# A nanobody against CheD: reading the interface by mutation

The target was CheD from Chlorobium sp. N1, a probable chemoreceptor glutamine deamidase. The site centered on its helical stretch from histidine 111 to asparagine 124, bordered by loops and a short piece of strand.

Target sequence: MTGMMIQPQQTVVYTGEVATTRSGEILISSPLGSCIAICAYCPGNRVGGLAHVMLPGHPPSAATTDRNRYAGHALKTLLNDMREKGAEPETLRVCLIGGANVLKREHDTIHIDNLHSLTAILENAGIPVCCSSTGGFERMIARLDTQNGILFQSIGNSPETRLFDFHSTH

Starting nanobody: QVQLQESGGGLVQAGGSLRLSCVASGRISKVLRVVWFRQAPGKERKFVAAIVSKSTFYAESVKGRFTISRDNAKNTVHLQMNSLKPEDTAVYYCHSKDFERNEEYWGKGTQVTVSS

Folding the sequences together gives this model.
Amino acid sequence: MTGMMIQPQQTVVYTGEVATTRSGEILISSPLGSCIAICAYCPGNRVGGLAHVMLPGHPPSAATTDRNRYAGHALKTLLNDMREKGAEPETLRVCLIGGANVLKREHDTIHIDNLHSLTAILENAGIPVCCSSTGGFERMIARLDTQNGILFQSIGNSPETRLFDFHSTH
Amino acid sequence: QVQLQESGGGLVQAGGSLRLSCVASGRISKVLRVVWFRQAPGKERKFVAAIVSKSTFYAESVKGRFTISRDNAKNTVHLQMNSLKPEDTAVYYCHSKDFERNEEYWGKGTQVTVSS
Repeated sequence: MTGMMIQPQQTVVYTGEVATTRSGEILISSPLGSCIAICAYCPGNRVGGLAHVMLPGHPPSAATTDRNRYAGHALKTLLNDMREKGAEPETLRVCLIGGANVLKREHDTIHIDNLHSLTAILENAGIPVCCSSTGGFERMIARLDTQNGILFQSIGNSPETRLFDFHSTH
Repeated sequence: QVQLQESGGGLVQAGGSLRLSCVASGRISKVLRVVWFRQAPGKERKFVAAIVSKSTFYAESVKGRFTISRDNAKNTVHLQMNSLKPEDTAVYYCHSKDFERNEEYWGKGTQVTVSS
């Protein structure tokens, strides 16, 4: 248990990691450069999840380690773990945060490729993206309050703002 | 499978504007990724702008001057180029990838020349 007794527990999700909860935890990404946070929530069961995706596509082989670095495998792990905690696929809602070109390299499209791969995989799975905060040149942080179903973000050194309410009908 | 065709290039004075188009045809996925690159003579291709679904991306050198947009009804992506500089002179290429099919597509390019 971290922080004060009246505060929900926080879990930091580092690059290539997936975390899920049904106990009202706060899931917070480590800083996102070209990586994208998949922020998922099932309002009816209050099951939440966050995946910190580093690479587009799928692991190249069965021997590939750290398979949750890849968009396809990270999403599979995220959805499976949420389902095990009682999430129903029909009520799942997803937001994307990150995909910035922090190094400002004009040859580098990894941030774009990550977003494209995730968008295509989610479309093929029939999972709508409710909100996206992607692009730019500054690192982002995603914070998912699973107790209340609210997604927050910070961009660079700017104050945190509310990005999306998973209980909203819009 | 997918064919990309650029148009809209030409000669323009510095400070002027051009509008490039990239028309996609063939077996087009629902999530078409379109990236504009440019290549000056003797230089490597460099990223200019991209659109993925509704998200847009820009190279720092063109942000605020160039705008990328999509017309899904015509499977066309546009690059509006304003406040053009001689440094923008290049052949402009549109490009797409499909990570699920492991396929990559390039247009033939359109020349943009900005005179001082």

All structures and binding effects here were predicted by computer, and none was measured. Numbering runs sequentially along each chain, with no antibody scheme. Each trial mutated the template, meaning the best nanobody so far.

## CDR2 and the edge of the site

Under p.Val52Ile + p.Ser55Ile + p.Asp98Ser, predicted binding was essentially unaffected, and the template stayed. Ile52 kept valine's contacts with CheD's Leu115 and His116 and added Ile112 and Thr119. Ile55 rested against the target's Leu115, which serine had only grazed, while position 98 had no lasting contact either way. Losses elsewhere, including the hydrogen bond from the nanobody's Glu100 to CheD's His58, may have offset these gains.

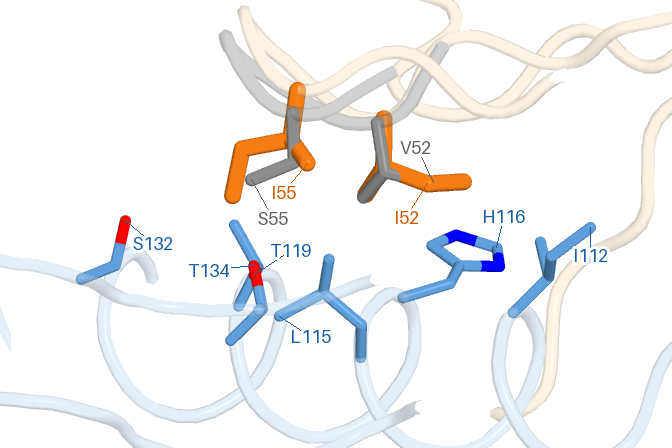
Close-up of p.Val52Ile + p.Ser55Ile near CheD's Ile112, Leu115, His116 and Thr119, with old side chains gray, new ones orange and target residues blue. Throughout, dashed lines are the polar contacts of just the one model drawn; the description keeps to bonds found in a majority of the models.

In simulations of the complex, the p.Ser55Thr variant was predicted to bind more favorably and became the template. Where serine had skimmed the surface, threonine settled against CheD's Leu115 and Thr134 and hydrogen-bonded to the latter. Threonine keeps the hydroxyl and adds a methyl group, which probably suited this partly greasy, partly polar spot.

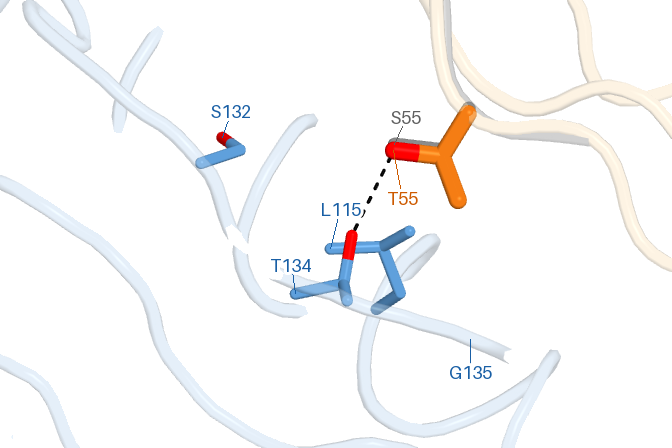
p.Ser55Thr beside CheD's Leu115, Ser132 and Thr134.

## The face of the CheD helix

Predicted binding under p.Val31Ala + p.Lys97Leu + p.Phe99Leu was impaired, so the template was kept. In CDR1, Ala31 retained CheD's Thr119 but lost Ala120 and Glu123. In CDR3, Leu97 lay against the target's His116, replacing a backbone hydrogen bond to it, and Leu99 held His116 and Ser117 but let go of Pro56 and Asp113. Thinner coverage of the helix was a plausible cause, though no single mutation could be blamed.

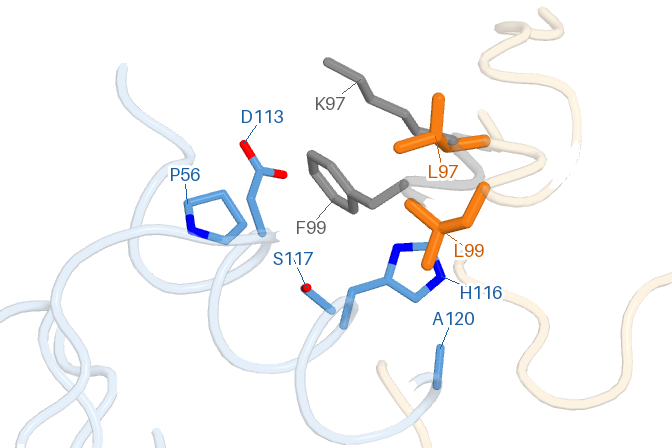
p.Lys97Leu + p.Phe99Leu with CheD's Pro56, Asp113, His116 and Ser117.

Under p.Ala50Trp, modelled binding was worse, and the mutation was dropped. Alanine in CDR2 had sat against CheD's Ile112, and tryptophan reached Leu115 as well. However, the nanobody's Thr55 lost its hydrogen bond and packing with the target's Thr134, suggesting that the bulky ring had shifted the loop.

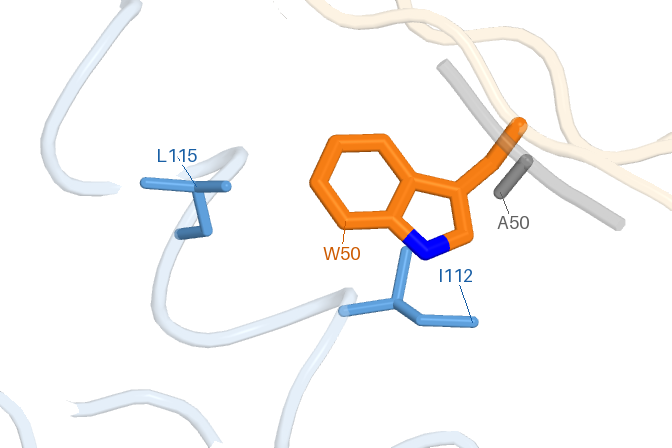
p.Ala50Trp against CheD's Ile112 and Leu115.

## Around CheD's Ile112 and Leu115

The p.Arg33Asn + p.Val52Arg + p.Phe57His variant was computed to bind far less favorably and was discarded. It yielded no reliable placement, so only the old contacts could be read. Arg33 in CDR1 had formed a salt bridge with CheD's Asp113, Val52 had met Leu115 and His116, and Phe57 in CDR2 had covered His111, Ile112, Leu115 and Gly135. Bringing charge and polarity to this largely hydrophobic patch may have been costly.

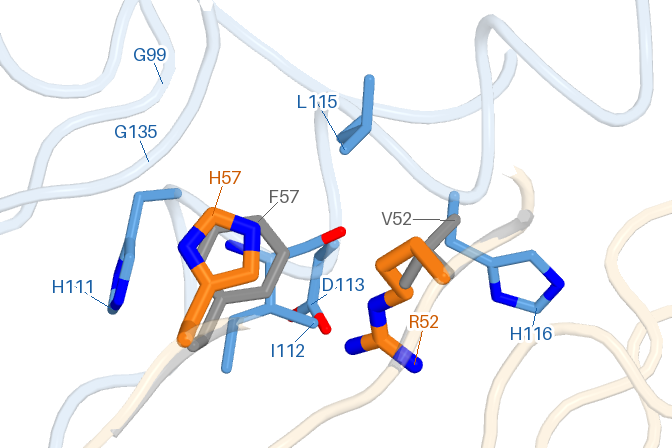
p.Val52Arg + p.Phe57His laid onto the template's pose, near CheD's His111, Ile112, Leu115 and His116.

Predicted binding under p.Val35Thr + p.Phe57Ser + p.Lys97Phe was severely impaired, and the template stood. The position of this variant was also uncertain. Val35 in CDR1 had only brushed CheD's Ile112, and Lys97 had made a backbone hydrogen bond to His116. Like the previous trial, this one removed the Phe57 ring, making it a suspect.

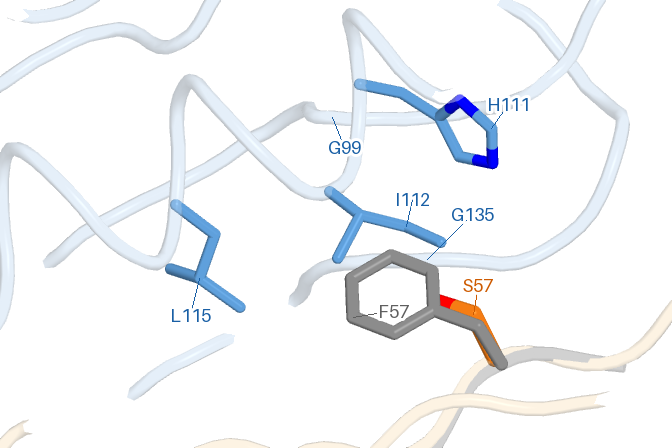
p.Phe57Ser laid onto the template's pose, near CheD's His111, Ile112, Leu115 and Gly135.

Under p.Phe57Thr alone, computed binding was far worse, and phenylalanine stayed. Threonine made only glancing contact with CheD's His111 and Gly135 and no longer reached Ile112 or Leu115. All three replacements at position 57 were smaller and more polar, so the patch seemed to need a broad hydrophobic cover.

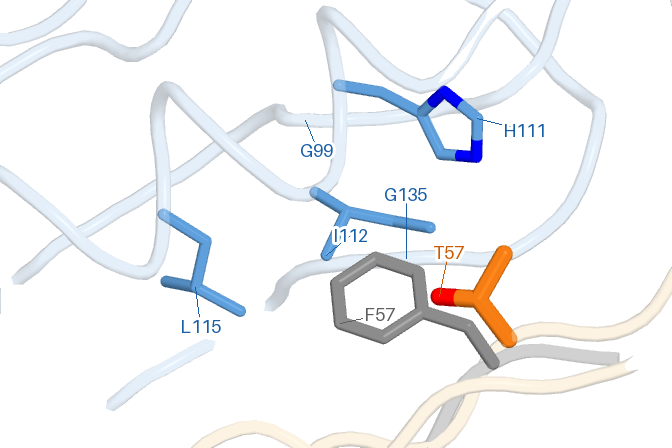
p.Phe57Thr facing CheD's His111, Ile112, Leu115 and Gly135.

## CDR1 and its neighbors along the helix

In simulations, the p.Arg33Gly variant was predicted to bind far more favorably and became the template. Arginine's salt bridge to CheD's Asp113 and its contact with His116 gave way to a hydrogen bond between the glycine backbone and His116. The nanobody's Leu32 also took over the target's Thr119, Ala120 and Glu123, as Lys30 and Val31 gave up packing there. Removing a long side chain may have let CDR1 settle closer to the helix, a benefit that apparently outweighed the salt bridge.

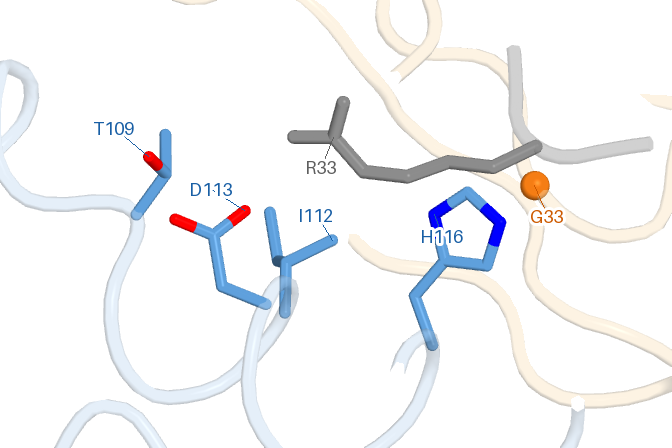
p.Arg33Gly near CheD's Ile112, Asp113 and His116.

Predicted binding under p.Lys30Arg was preserved, and the mutation was not adopted. Both side chains formed a salt bridge with CheD's Glu123, so either positive group seemed to serve. The nanobody's Leu32 traded its contact with Glu123 for one with His116.

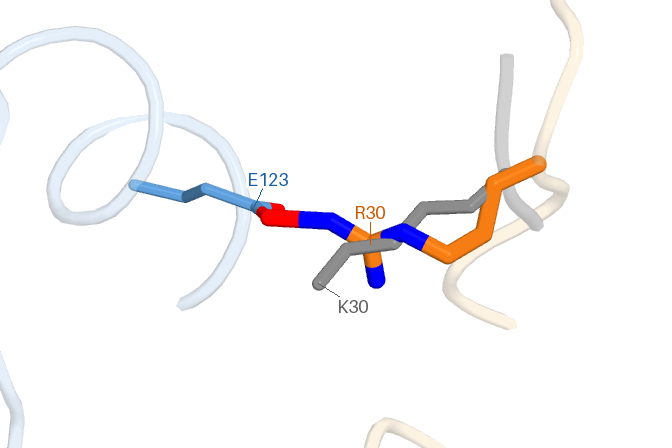
p.Lys30Arg beside CheD's Glu123.

Under p.Lys30Arg + p.Ser53Val + p.Glu104His, modelled binding was about the same, leaving the template in place. Arg30 again paired with CheD's Glu123, position 53 in CDR2 still only grazed Thr119, and position 104 in CDR3 stayed out of steady contact. The nanobody's Lys97 lost the salt bridge it made to the target's Asp113 in this template, with no evident net cost.

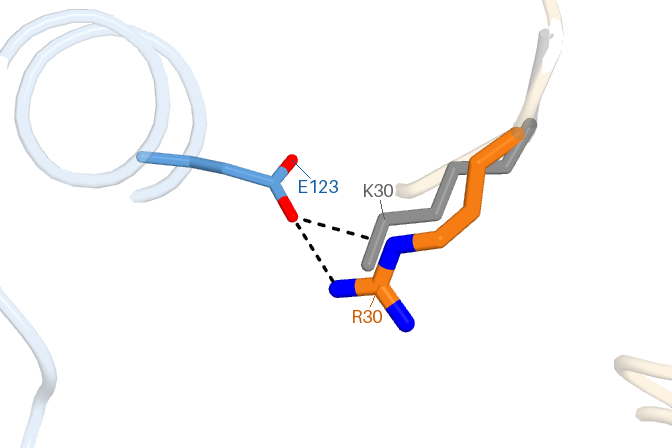
p.Lys30Arg and CheD's Glu123 in the triple variant.

By itself, p.Ser53Val was predicted to bind about as favorably as the template and was set aside. Valine, like serine, made only slight contact with CheD's Thr119, probably too little for its greasier surface to count.

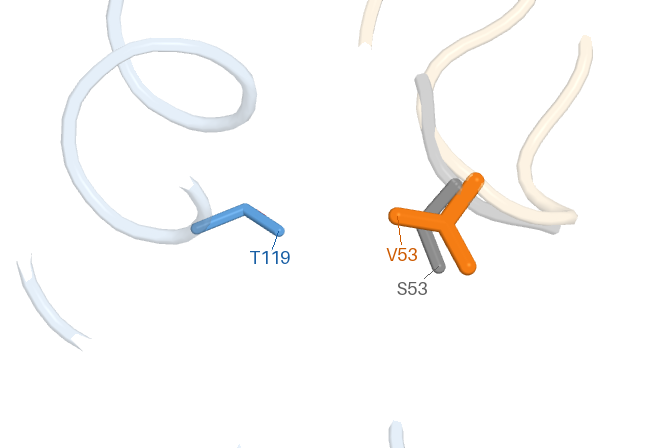
p.Ser53Val near CheD's Thr119.

## CDR3 and CDR2 on the helix

Computed binding under p.Phe99Leu was impaired, so the ring was retained. Phenylalanine had spanned CheD's Pro56 and Gly57 in a loop and Asp113, His116 and Ser117 on the helix. Leucine kept only Ser117, and the neighboring Glu100 stopped resting against the target's His58. As in the earlier Leu99 combination, leucine appeared too small to bridge loop and helix.

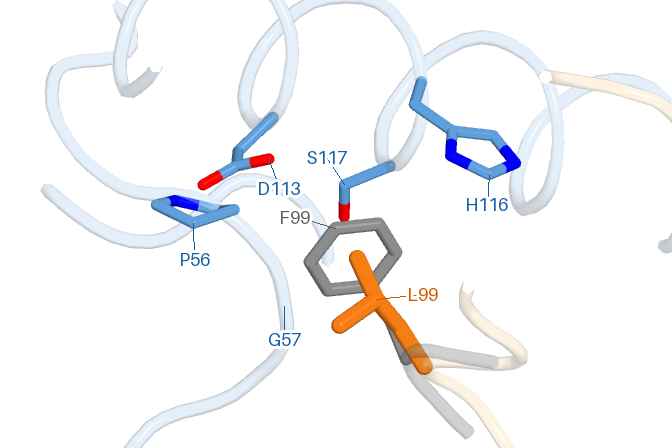
p.Phe99Leu among CheD's Pro56, Gly57, Asp113, His116 and Ser117.

Under p.Ala50Val, predicted binding was far worse, and alanine stayed. Valine still met CheD's Ile112, but the nanobody's Thr55 lost its packing against Thr134, as it had with Trp50. Both results suggested little spare room at position 50, although the contacts did not explain why valine cost more than the much larger tryptophan.

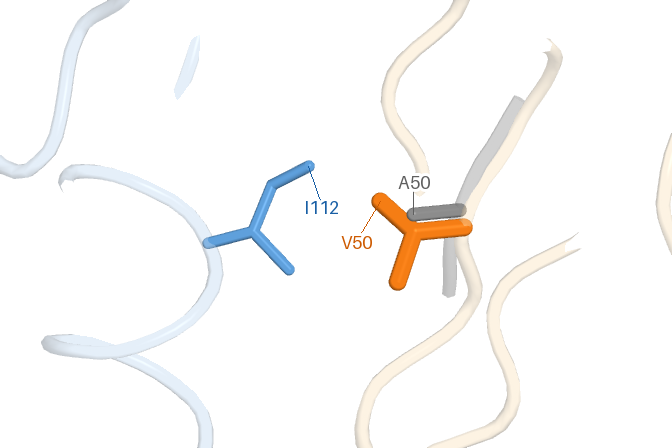
p.Ala50Val against CheD's Ile112.

## The rim of the interface

In simulations, the p.Val34Ile variant was computed to bind about as favorably as the template and was not kept. Neither residue at this CDR1 position made lasting contact with CheD.

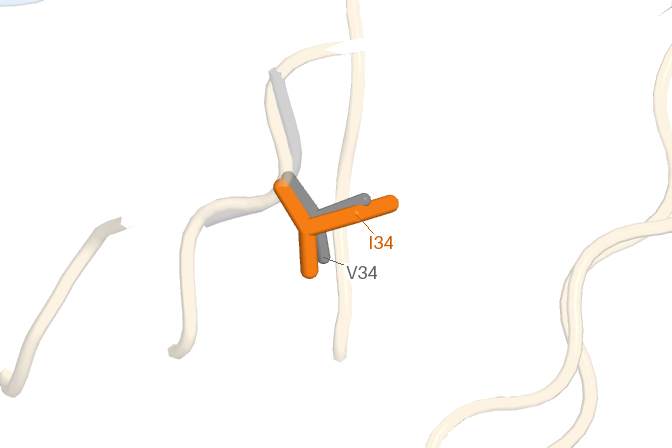
p.Val34Ile, with no target residue close enough to draw.

Predicted binding under p.Tyr58Arg was preserved, and the template was unchanged. Both side chains at this CDR2 position merely brushed CheD's Phe137, which may explain why trading a ring for a charge mattered so little.

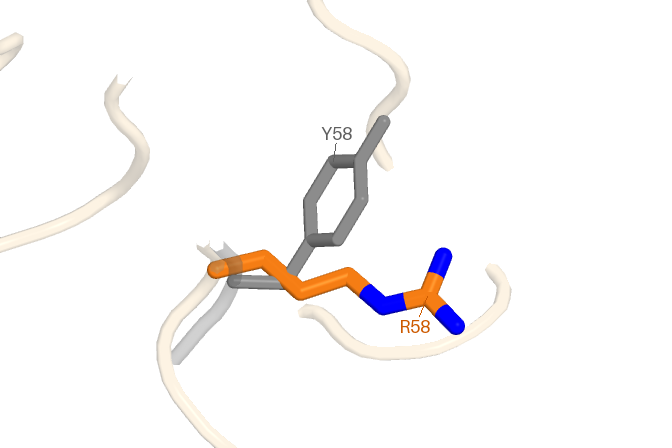
p.Tyr58Arg, with no target residue near enough to be shown.

Under p.Ser29Pro + p.Ser53Val + p.Asp98Asn, modelled binding was better, and all three mutations entered the template. Val53 now sat firmly against CheD's Thr119, while positions 29 and 98 had no steady contact before or after. In CDR1, Lys30 and Val31 took back the helix contacts from Leu32. Proline can stiffen a loop and asparagine removed a negative charge, so indirect effects were plausible. Val53 alone had been neutral, and no single mutation could be credited.

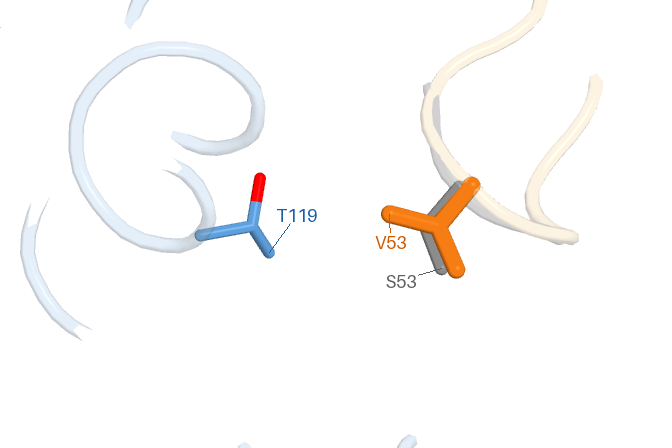
p.Ser53Val with CheD's Thr119 in the triple variant.

## Near CheD's Asp113 and Thr134

The p.Val52Met + p.Thr55Glu + p.Lys97Glu variant was predicted to bind far less favorably and was rejected. No dependable arrangement of the complex emerged. In the template, Val52 had lain against CheD's Leu115 and His116, Thr55 had hydrogen-bonded to Thr134, and Lys97 had paired with Asp113. Glu97 could have repelled that aspartate, and Glu55 would have put a charge beside Leu115, but the effects could not be separated.

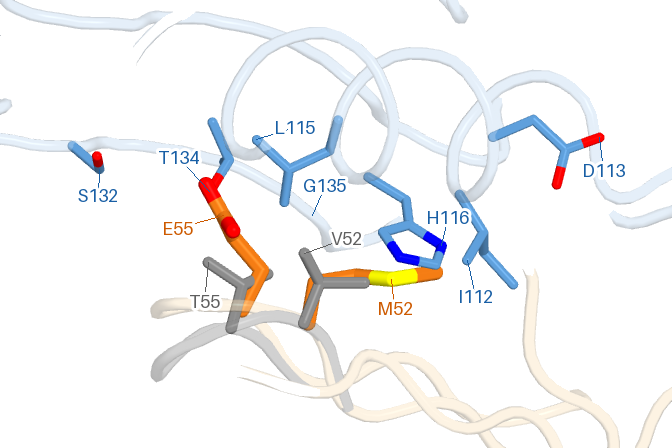
p.Val52Met + p.Thr55Glu laid onto the template's pose, near CheD's Leu115, His116 and Thr134.

## The whole interface

The best design carried p.Ser29Pro + p.Arg33Gly + p.Ser53Val + p.Ser55Thr + p.Asp98Asn. Its predicted binding was far better than that of the starting nanobody, and its interface was modelled with confidence.

Final nanobody: QVQLQESGGGLVQAGGSLRLSCVASGRIPKVLGVVWFRQAPGKERKFVAAIVVKTTFYAESVKGRFTISRDNAKNTVHLQMNSLKPEDTAVYYCHSKNFERNEEYWGKGTQVTVSS

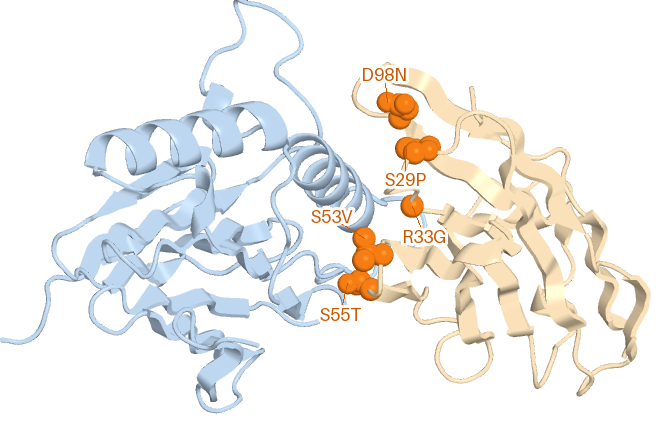
The final complex, with CheD pale blue, the nanobody pale orange and side chains that differ from the start as orange spheres.

The predictions favored a close fit to the CheD helix, with broad aromatic rings at nanobody positions 57 and 99. Phe57 covered the target's Ile112 and Leu115, and Phe99 linked the helix to the Pro56 loop. They also favored a small alanine at 50, glycine at 33 with its backbone bonded to CheD's His116, and threonine at 55, bonded to Thr134.

Around that core, the preferred design placed valines at 31, 52 and 53 against the helix, had lysine at 30 (where arginine also served) near CheD's Glu123, and paired Lys97 with Asp113. Framework residues including Phe47 and Glu60, never varied, held the target's loop from Lys104 to Thr109.

The changes to avoid, by these predictions, were shrinking either ring, enlarging position 50 and keeping arginine at 33 for its salt bridge. New charges at 52 or 55 and a reversed charge at 97 also looked risky, though they were tested only in combinations.